# Mutating a nanobody against a DUF4440 domain-containing protein

The target is a DUF4440 domain-containing protein from Acidobacteriaceae.

Target sequence: MHVKKHSLKEQVEALEEQWRVAQLAGDTGTMGKMLSDDYVGISMTGEVDTKAQQLRRVTDRRMVLTKIELSDMKVKLVGAVAIVTSQAQVEGTNDGISVQGTYRYTRIYRHLPTGQWRITSFEATREHHHRHDGQTADSQVPPVAPGEPQPATESK

Starting nanobody, numbered sequentially along the chain: QVQLVESGGGLVQAGGSLRLSCAASGLTLSEGGSGWFRQAPGKEREFVAAIFPFDLTAYADSVKGRFTISRDNSKNTQYLQMNSLKPEDTAVYYCAARRYRSGSAYGTFSYWGQGTQVTVSS

The predicted pose of the binder on its target:
Amino acid sequence: MHVKKHSLKEQVEALEEQWRVAQLAGDTGTMGKMLSDDYVGISMTGEVDTKAQQLRRVTDRRMVLTKIELSDMKVKLVGAVAIVTSQAQVEGTNDGISVQGTYRYTRIYRHLPTGQWRITSFEATREHHHRHDGQTADSQVPPVAPGEPQPATESK
Amino acid sequence: QVQLVESGGGLVQAGGSLRLSCAASGLTLSEGGSGWFRQAPGKEREFVAAIFPFDLTAYADSVKGRFTISRDNSKNTQYLQMNSLKPEDTAVYYCAARRYRSGSAYGTFSYWGQGTQVTVSS
């Protein structure tokens, strides 16, 4: 097996996209082929799932994701393992409870001797959003601090 | 300027087959991702199938086992082979694609064809 390092990273990036689309589509056949039989992961709501439990959530429509947008994707190769991190904008429900939010994903892929990859683990950590109300630099003049005289004698 | 041109739609009897084609210009299908979506009257557009780099695929559960997506890189064309067609497959089918993966966002196909009608009579 003589695949160049950047080609391995490109393979894992494509697999992450395949997983994203499969998960949005409820494609448990594809998901089942991508998951390692010894998969253990942590769901977005904190449950520890095996492969069978992960697939069951989808087949039972207990977790339904309607949006997953990934950004800031990074892949680190460590021996036969790829560690993928990304930022995810997510919409959906788990057991009727919204999971909408921004998450930091970690997904672990193992490279098999056959040249195939399998997902061995996943975790998502909920992030706090930084809000951007306006965007011009001029509009970011902070309010005058309390106790400072204002140039225009205004309270705000 | 990106163009996606669908062909191969038409009227077919239930149980029949159709092959849809989508020829792309202005982008290389093998570098990003491409797929098919469909919209029946009065319904929201829904995902059908996608193909990604390294020939990875994904399918909607409703079409898995009946539909096969493929890509011919030499013609920069993707295909949807639709077998065992049912009246509920009746819809306008849209080719969708993205240019090379963006470093800032995954999740939307940026380019869409005009659609091709598939009608499955019972």

All structures and binding effects described here are computed, and none has been measured.

## Design 1: P53R

The binder bearing P53R is predicted to engage the target about as tightly as the baseline, which is the best design so far and here the starting nanobody. P53, in CDR2, rests against the target's helical residue A14. Arginine instead forms a salt bridge with target E10, and binder S102 gains a hydrogen bond to target E13. The new polar contacts may simply offset the lost nonpolar one. P53 stays.

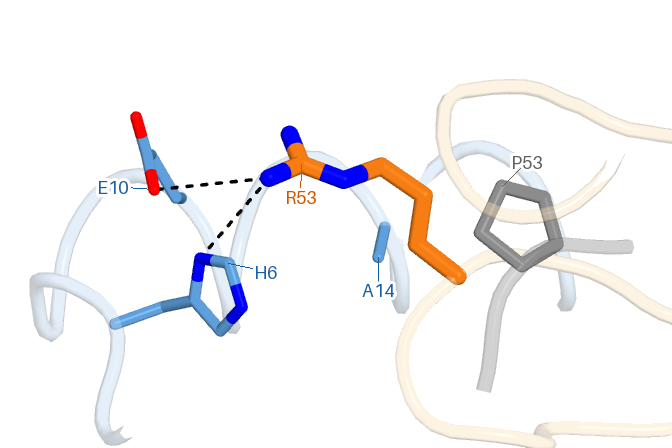
P53R with target H6, E10 and A14, showing the old side chain in gray, the new one in orange and target residues in blue. Here and below, any dashes link polar atoms that lie close in one sampled model; the text follows the consensus of the predictions, so the two can differ.

## Design 2: R101L

Relative to the baseline, R101L is predicted to bind better. Although the nearby target surface is acidic, R101 in CDR3 only grazes target E10. Leucine settles against target A14 and E17, and binder D61 no longer sits close to the like-charged target D27. A helix can offer nonpolar surface through an alanine and the methylene groups of a glutamate, and covering it is plausibly worth more than a poorly paired charge. R101L joins the baseline.

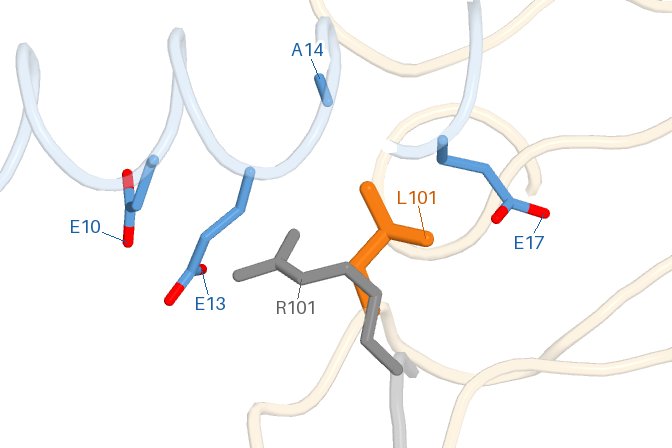
R101L with target E10, E13, A14 and E17.

## Design 3: A58N

After A58N, the binder is expected to show a large loss in affinity relative to the baseline. A58 in CDR2 fits against target V21 and A22. The larger, polar asparagine keeps V21 and hydrogen-bonds to the backbone of target Q18, but gives up A22.

The binder also moves. Its F47 leaves target A25, its F54 leaves A14, and its Y59 loses a backbone hydrogen bond to D27, while its D61 again approaches that aspartate. On this baseline, the new hydrogen bond apparently cannot repay the disturbance. A58 is retained.

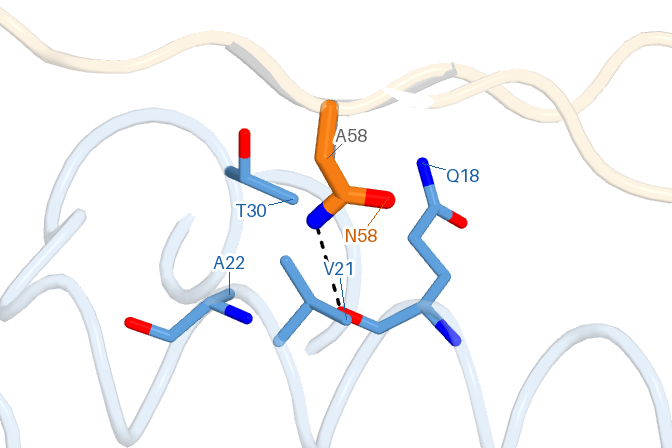
A58N with target Q18, V21, A22 and T30, the old binder laid onto the new pose.

## Design 4: F52L+S104K+T108P

F52L+S104K+T108P, when compared with the baseline, produces tighter predicted binding. In CDR2, F52 touches target E17, Q18 and V21, whereas the smaller leucine reaches only E17 and Q18. In CDR3, S104 brushes target L70, S71 and D72, and T108 brushes target R20. Neither replacement keeps a lasting contact.

As the binder resettles, its Y100 gains a hydrogen bond to target E13 and its A105 meets target L70 and M73. Binder L101 leaves A14 and E17, and binder Y106 loses its backbone hydrogen bond with L70. The benefit may come from the rearranged loops, but no single mutation can be credited. All three are carried forward.

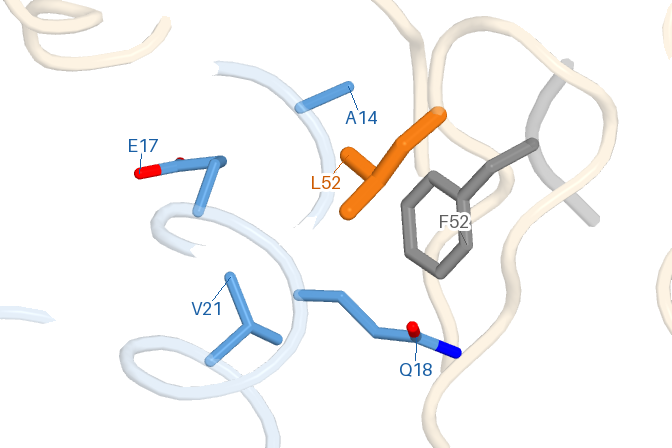
F52L with target A14, E17, Q18 and V21.

## Design 5: A58N on the updated baseline

The binder bearing A58N is now modelled to hold the target about as tightly as the baseline does. Asparagine again trades target A22 for contact with Q18, including the hydrogen bond to its backbone. The binder moves, and again loses the contacts of its F47 with target A25 and its Y59 with target D27.

This time binder F54 does not leave A14, and no new repulsion appears at binder D61, which may explain the milder result. A mutation's effect can depend on the rest of the sequence. The baseline keeps alanine.

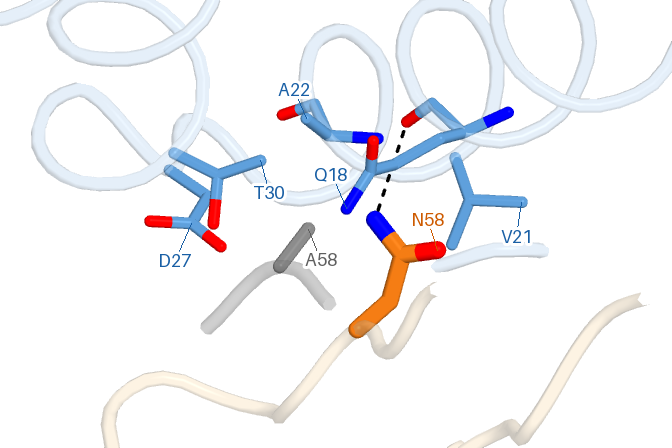
A58N with target Q18, V21, A22, D27 and T30.

## Design 6: R98G

Relative to the baseline, R98G is expected to bind worse. R98 in CDR3 lies along target E17 and forms a salt bridge with it, though it also sits near the positive target R20. Glycine makes no lasting contact, and the binder changes position. The pairing with E17 seems to outweigh the repulsion from R20, and glycine may also loosen the loop. R98 stays.

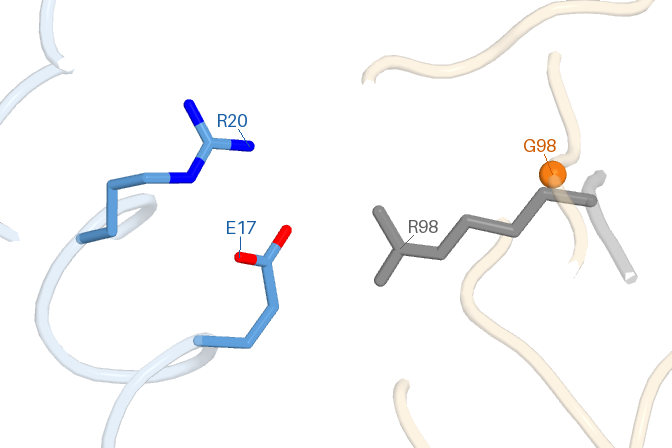
R98G with target E17 and R20.

## Design 7: L56I

After L56I, predicted affinity falls far below that of the baseline. L56 in CDR2 nestles among target A14, L15 and Q18, and isoleucine touches the same residues. However, the binder is displaced, separating its A58 from target A22 and loosening its R98 against target E17. Isoleucine is just as nonpolar but branches closer to the backbone, so the site probably selects for shape. The mutation is dropped.

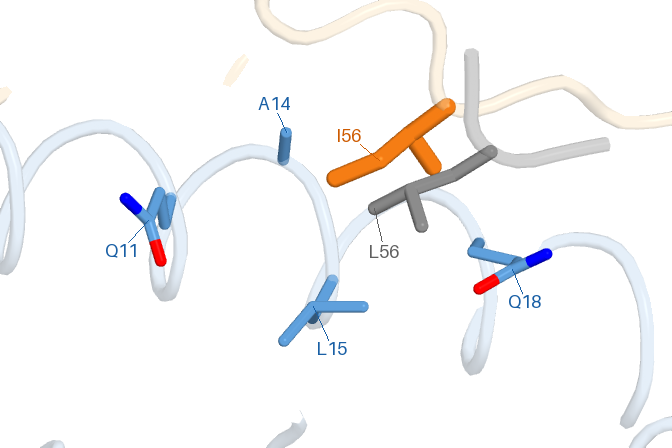
L56I with target Q11, A14, L15 and Q18.

## Design 8: Y100L

Y100L in the binder produces computed binding about equivalent to the baseline's. Y100 in CDR3 hydrogen-bonds to target E13. Leucine cannot make that bond and finds no stable contact as the binder adjusts. The bond evidently adds little, perhaps because water can satisfy the glutamate equally well. Tyrosine remains.

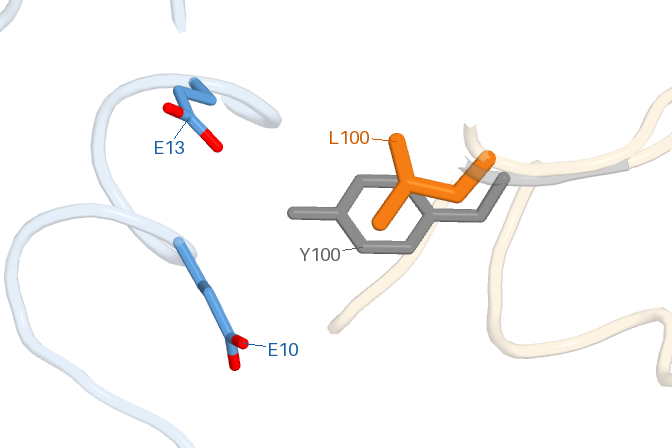
Y100L with target E10 and E13.

## Design 9: L56G

The binder bearing L56G is predicted to engage the target far less tightly than the baseline does. Glycine removes the side chain that covers target A14, L15 and Q18, and the binder can no longer be placed reliably. New contacts cannot be read, but the result is consistent with leucine anchoring CDR2 to the helix. L56 is kept.

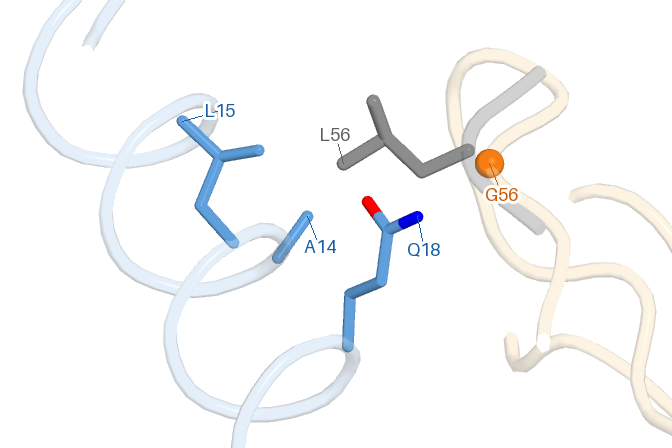
L56G with target A14, L15 and Q18.

## Design 10: F54H

Relative to the baseline, F54H is predicted to bind much worse. F54 in CDR2 spreads over target H6, E10, Q11 and A14. With histidine, the modelled arrangement is too uncertain to interpret. Histidine keeps an aromatic ring but is considerably more polar, which suggests that this patch needs a nonpolar cover. The baseline retains F54.

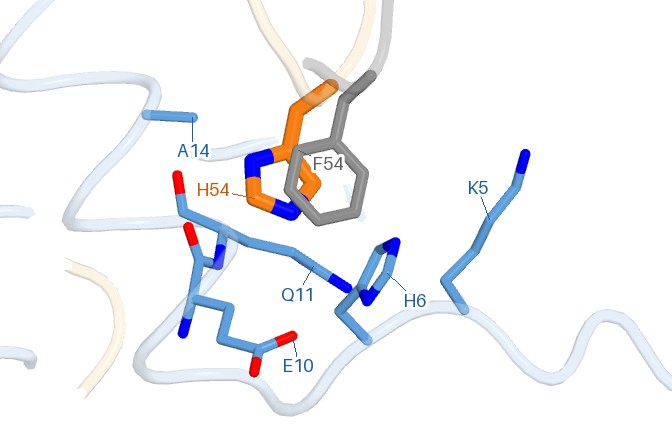
F54H with target K5, H6, E10, Q11 and A14, the variant laid onto the earlier design's pose.

## Design 11: L56E

After L56E, the binder is expected to lose much of its affinity relative to the baseline, and no dependable binding geometry emerges. Glutamate brings a charge to the position where leucine meets target A14, L15 and Q18, and stripping water from a carboxylate there is likely costly. Together, isoleucine, glycine and glutamate suggest that the site demands shape, bulk and nonpolar character at once. Leucine stays.

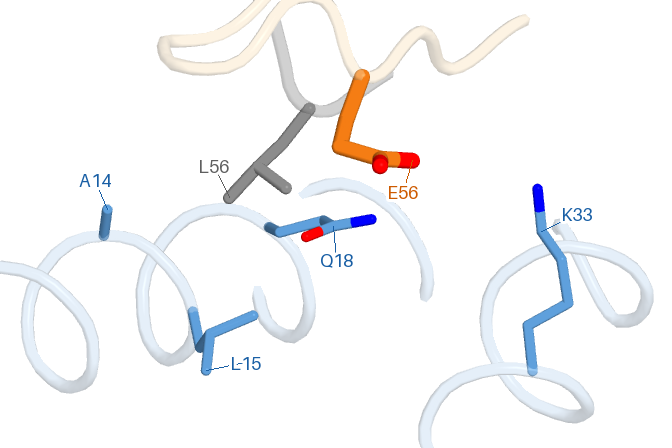
L56E with target A14, L15, Q18 and K33.

## Design 12: P53A

P53A, when compared with the baseline, produces far looser predicted binding. Proline and alanine both make only glancing contact with target A14, so the local contacts do not explain the loss. The binder moves, with its A105 leaving target M73 and its Y106 leaving target E13.

Proline may help shape CDR2, but it cannot be called essential, since arginine was tolerated in the starting nanobody, where it reached target E10. P53A is set aside.

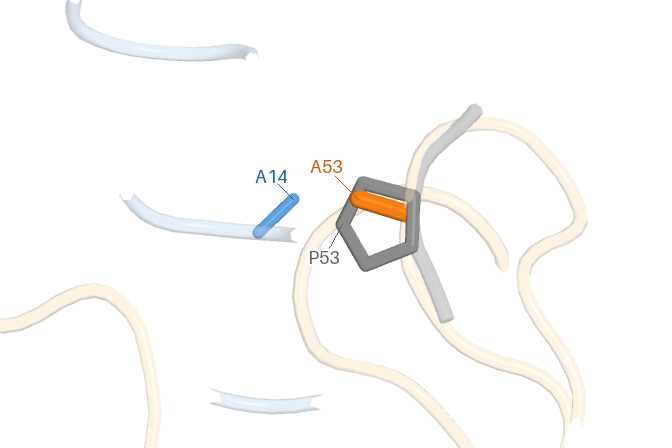
P53A with target A14.

## Design 13: Y100W

The binder bearing Y100W is predicted to engage the target about as tightly as the baseline does. Tryptophan gives up the hydrogen bond to target E13 and merely skims that residue as the binder repositions. This agrees with Y100L in suggesting that the bond is dispensable, and the larger ring brings no evident benefit. The baseline is unchanged.

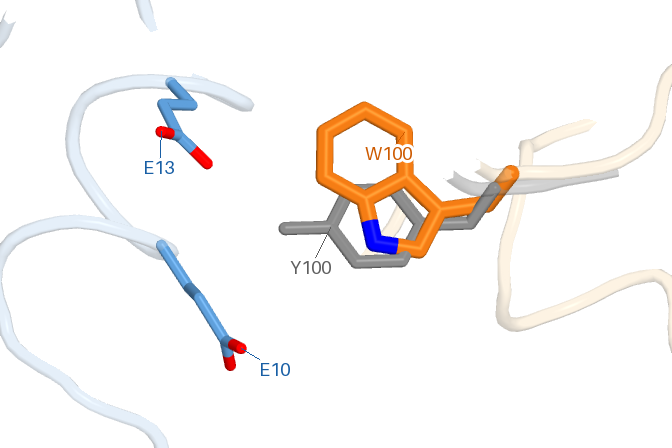
Y100W with target E10 and E13.

## Design 14: F54L

Relative to the baseline, F54L is expected to bind about the same. Leucine keeps target H6, Q11 and A14 but lets go of E10. In the adjusted complex, binder L52 reaches target V21, and framework residues F37 and F47 meet target E148 and P149, respectively. Meanwhile, binder R98 lies less closely against E17, Y100 loses its bond to target E13, and A105 leaves target L70.

Set beside F54H, this suggests that nonpolar character matters more than aromaticity at position 54. With no predicted gain, F54 remains.

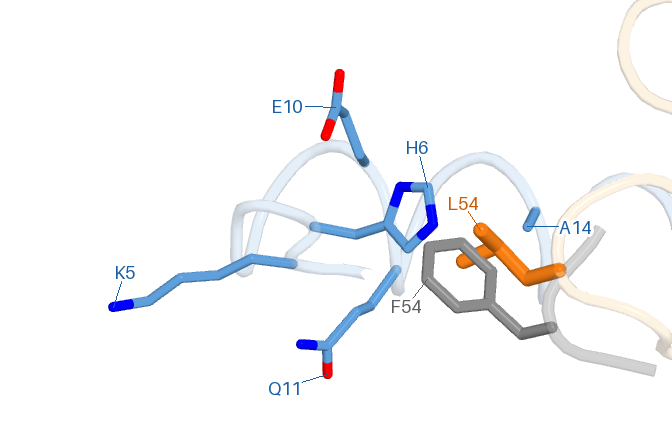
F54L with target K5, H6, E10, Q11 and A14.

## Design 15: R98Y+Y100S+K104G

After R98Y+Y100S+K104G, the binder shows a large computed loss in affinity relative to the baseline, and its placement becomes unreliable. These CDR3 mutations remove R98, which pairs with target E17, Y100, which bonds to target E13, and K104, which has no lasting target contact. R98G makes the lost salt bridge a reasonable suspect, but the effects cannot be separated. None is carried forward.

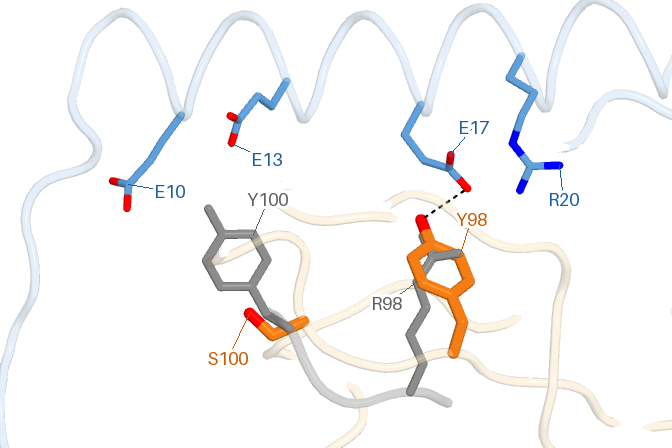
R98Y and Y100S with target E10, E13, E17 and R20.

## Design 16: Y111D

Y111D in the binder produces roughly the same predicted binding as the baseline. Y111, at the end of CDR3, touches target A152 near the target's C terminus. Aspartate holds no contact, and as the binder shifts, its Y106 leaves target A14. Tolerance of so different a side chain suggests that the A152 contact is peripheral. Y111 stays.

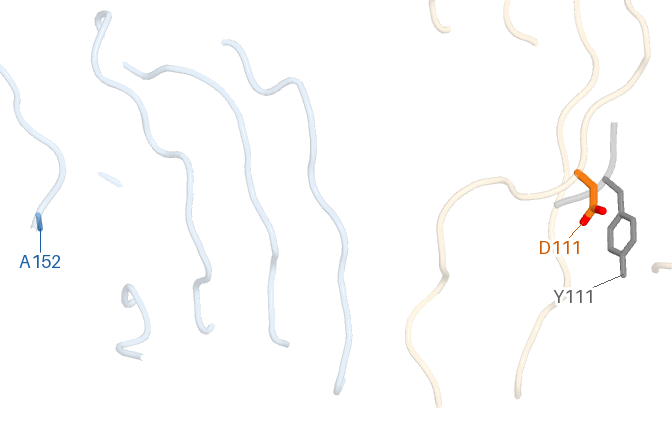
Y111D with target A152.

## Design 17: S110P

The binder bearing S110P is predicted to engage the target more tightly than the baseline does. S110 in CDR3 only brushes target Q150, and proline has no persistent contact of its own. The binder reseats, bringing its framework R45 against target E148 and returning its L101 to target A14 and E17. Binder R98 lies less closely along E17, Y100 loses its bond to target E13, and A105 leaves target L70.

Proline restricts the backbone, so it may act indirectly by favoring a CDR3 shape that fits the target better. S110P joins the baseline.

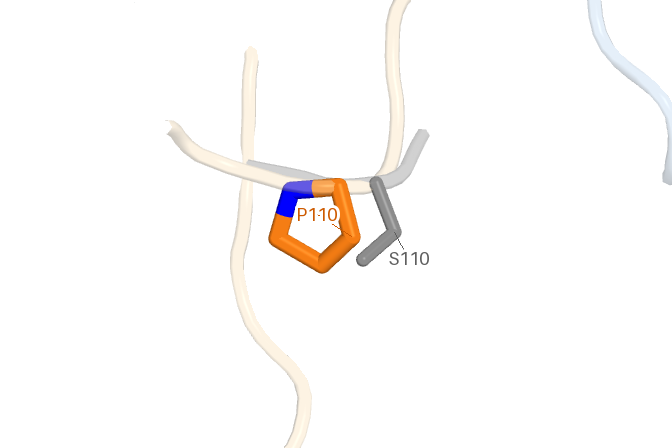
S110P, with no target residue near enough to be drawn.

## The resulting nanobody

The best design overall carries F52L+R101L+S104K+T108P+S110P. It is predicted to bind far better than the starting nanobody, and its interface is modelled with confidence.

Final sequence: QVQLVESGGGLVQAGGSLRLSCAASGLTLSEGGSGWFRQAPGKEREFVAAILPFDLTAYADSVKGRFTISRDNSKNTQYLQMNSLKPEDTAVYYCAARRYLSGKAYGPFPYWGQGTQVTVSS

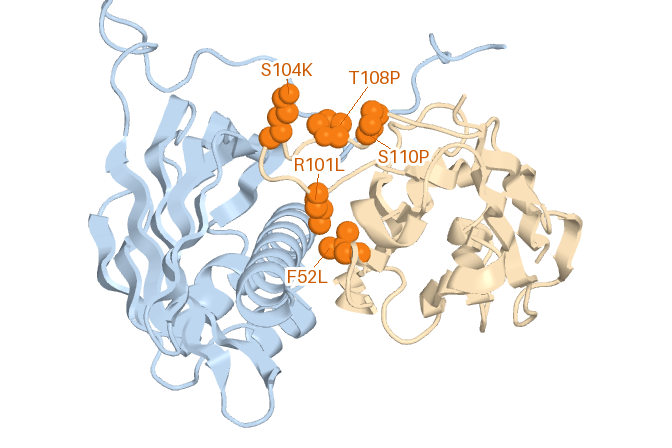
The whole final complex, with the target in pale blue, the binder in pale orange and side chains that differ from the start as orange spheres.

## What this target wants from a binder

The predictions favor nonpolar side chains along the target's helix from E10 to A25. Binder position 56 prefers leucine against A14, L15 and Q18. Position 54 accepts phenylalanine or leucine over Q11 and A14, and position 101 favors leucine over arginine beside A14 and E17. Binder L52, A58 and F47 extend this cover toward target V21, A22 and A25.

Among charged contacts, the best supported is the salt bridge from binder R98 to target E17. The final model also pairs binder K64 with target D27, places binder Y106 against target L70 and M73, and brings binder F37, R45 and W112 to the target loop from G147 to P149, though these binder positions were never mutated. Proline is favored at binder position 110, probably for loop shape, while positions 100 and 111 appear permissive.

The predictions argue against isoleucine, glycine or glutamate at binder position 56, histidine at 54, alanine at 53 and giving up arginine at 98. Asparagine at 58 is neutral at best. Across these designs, close nonpolar fit on the helix appears more valuable than an added hydrogen bond.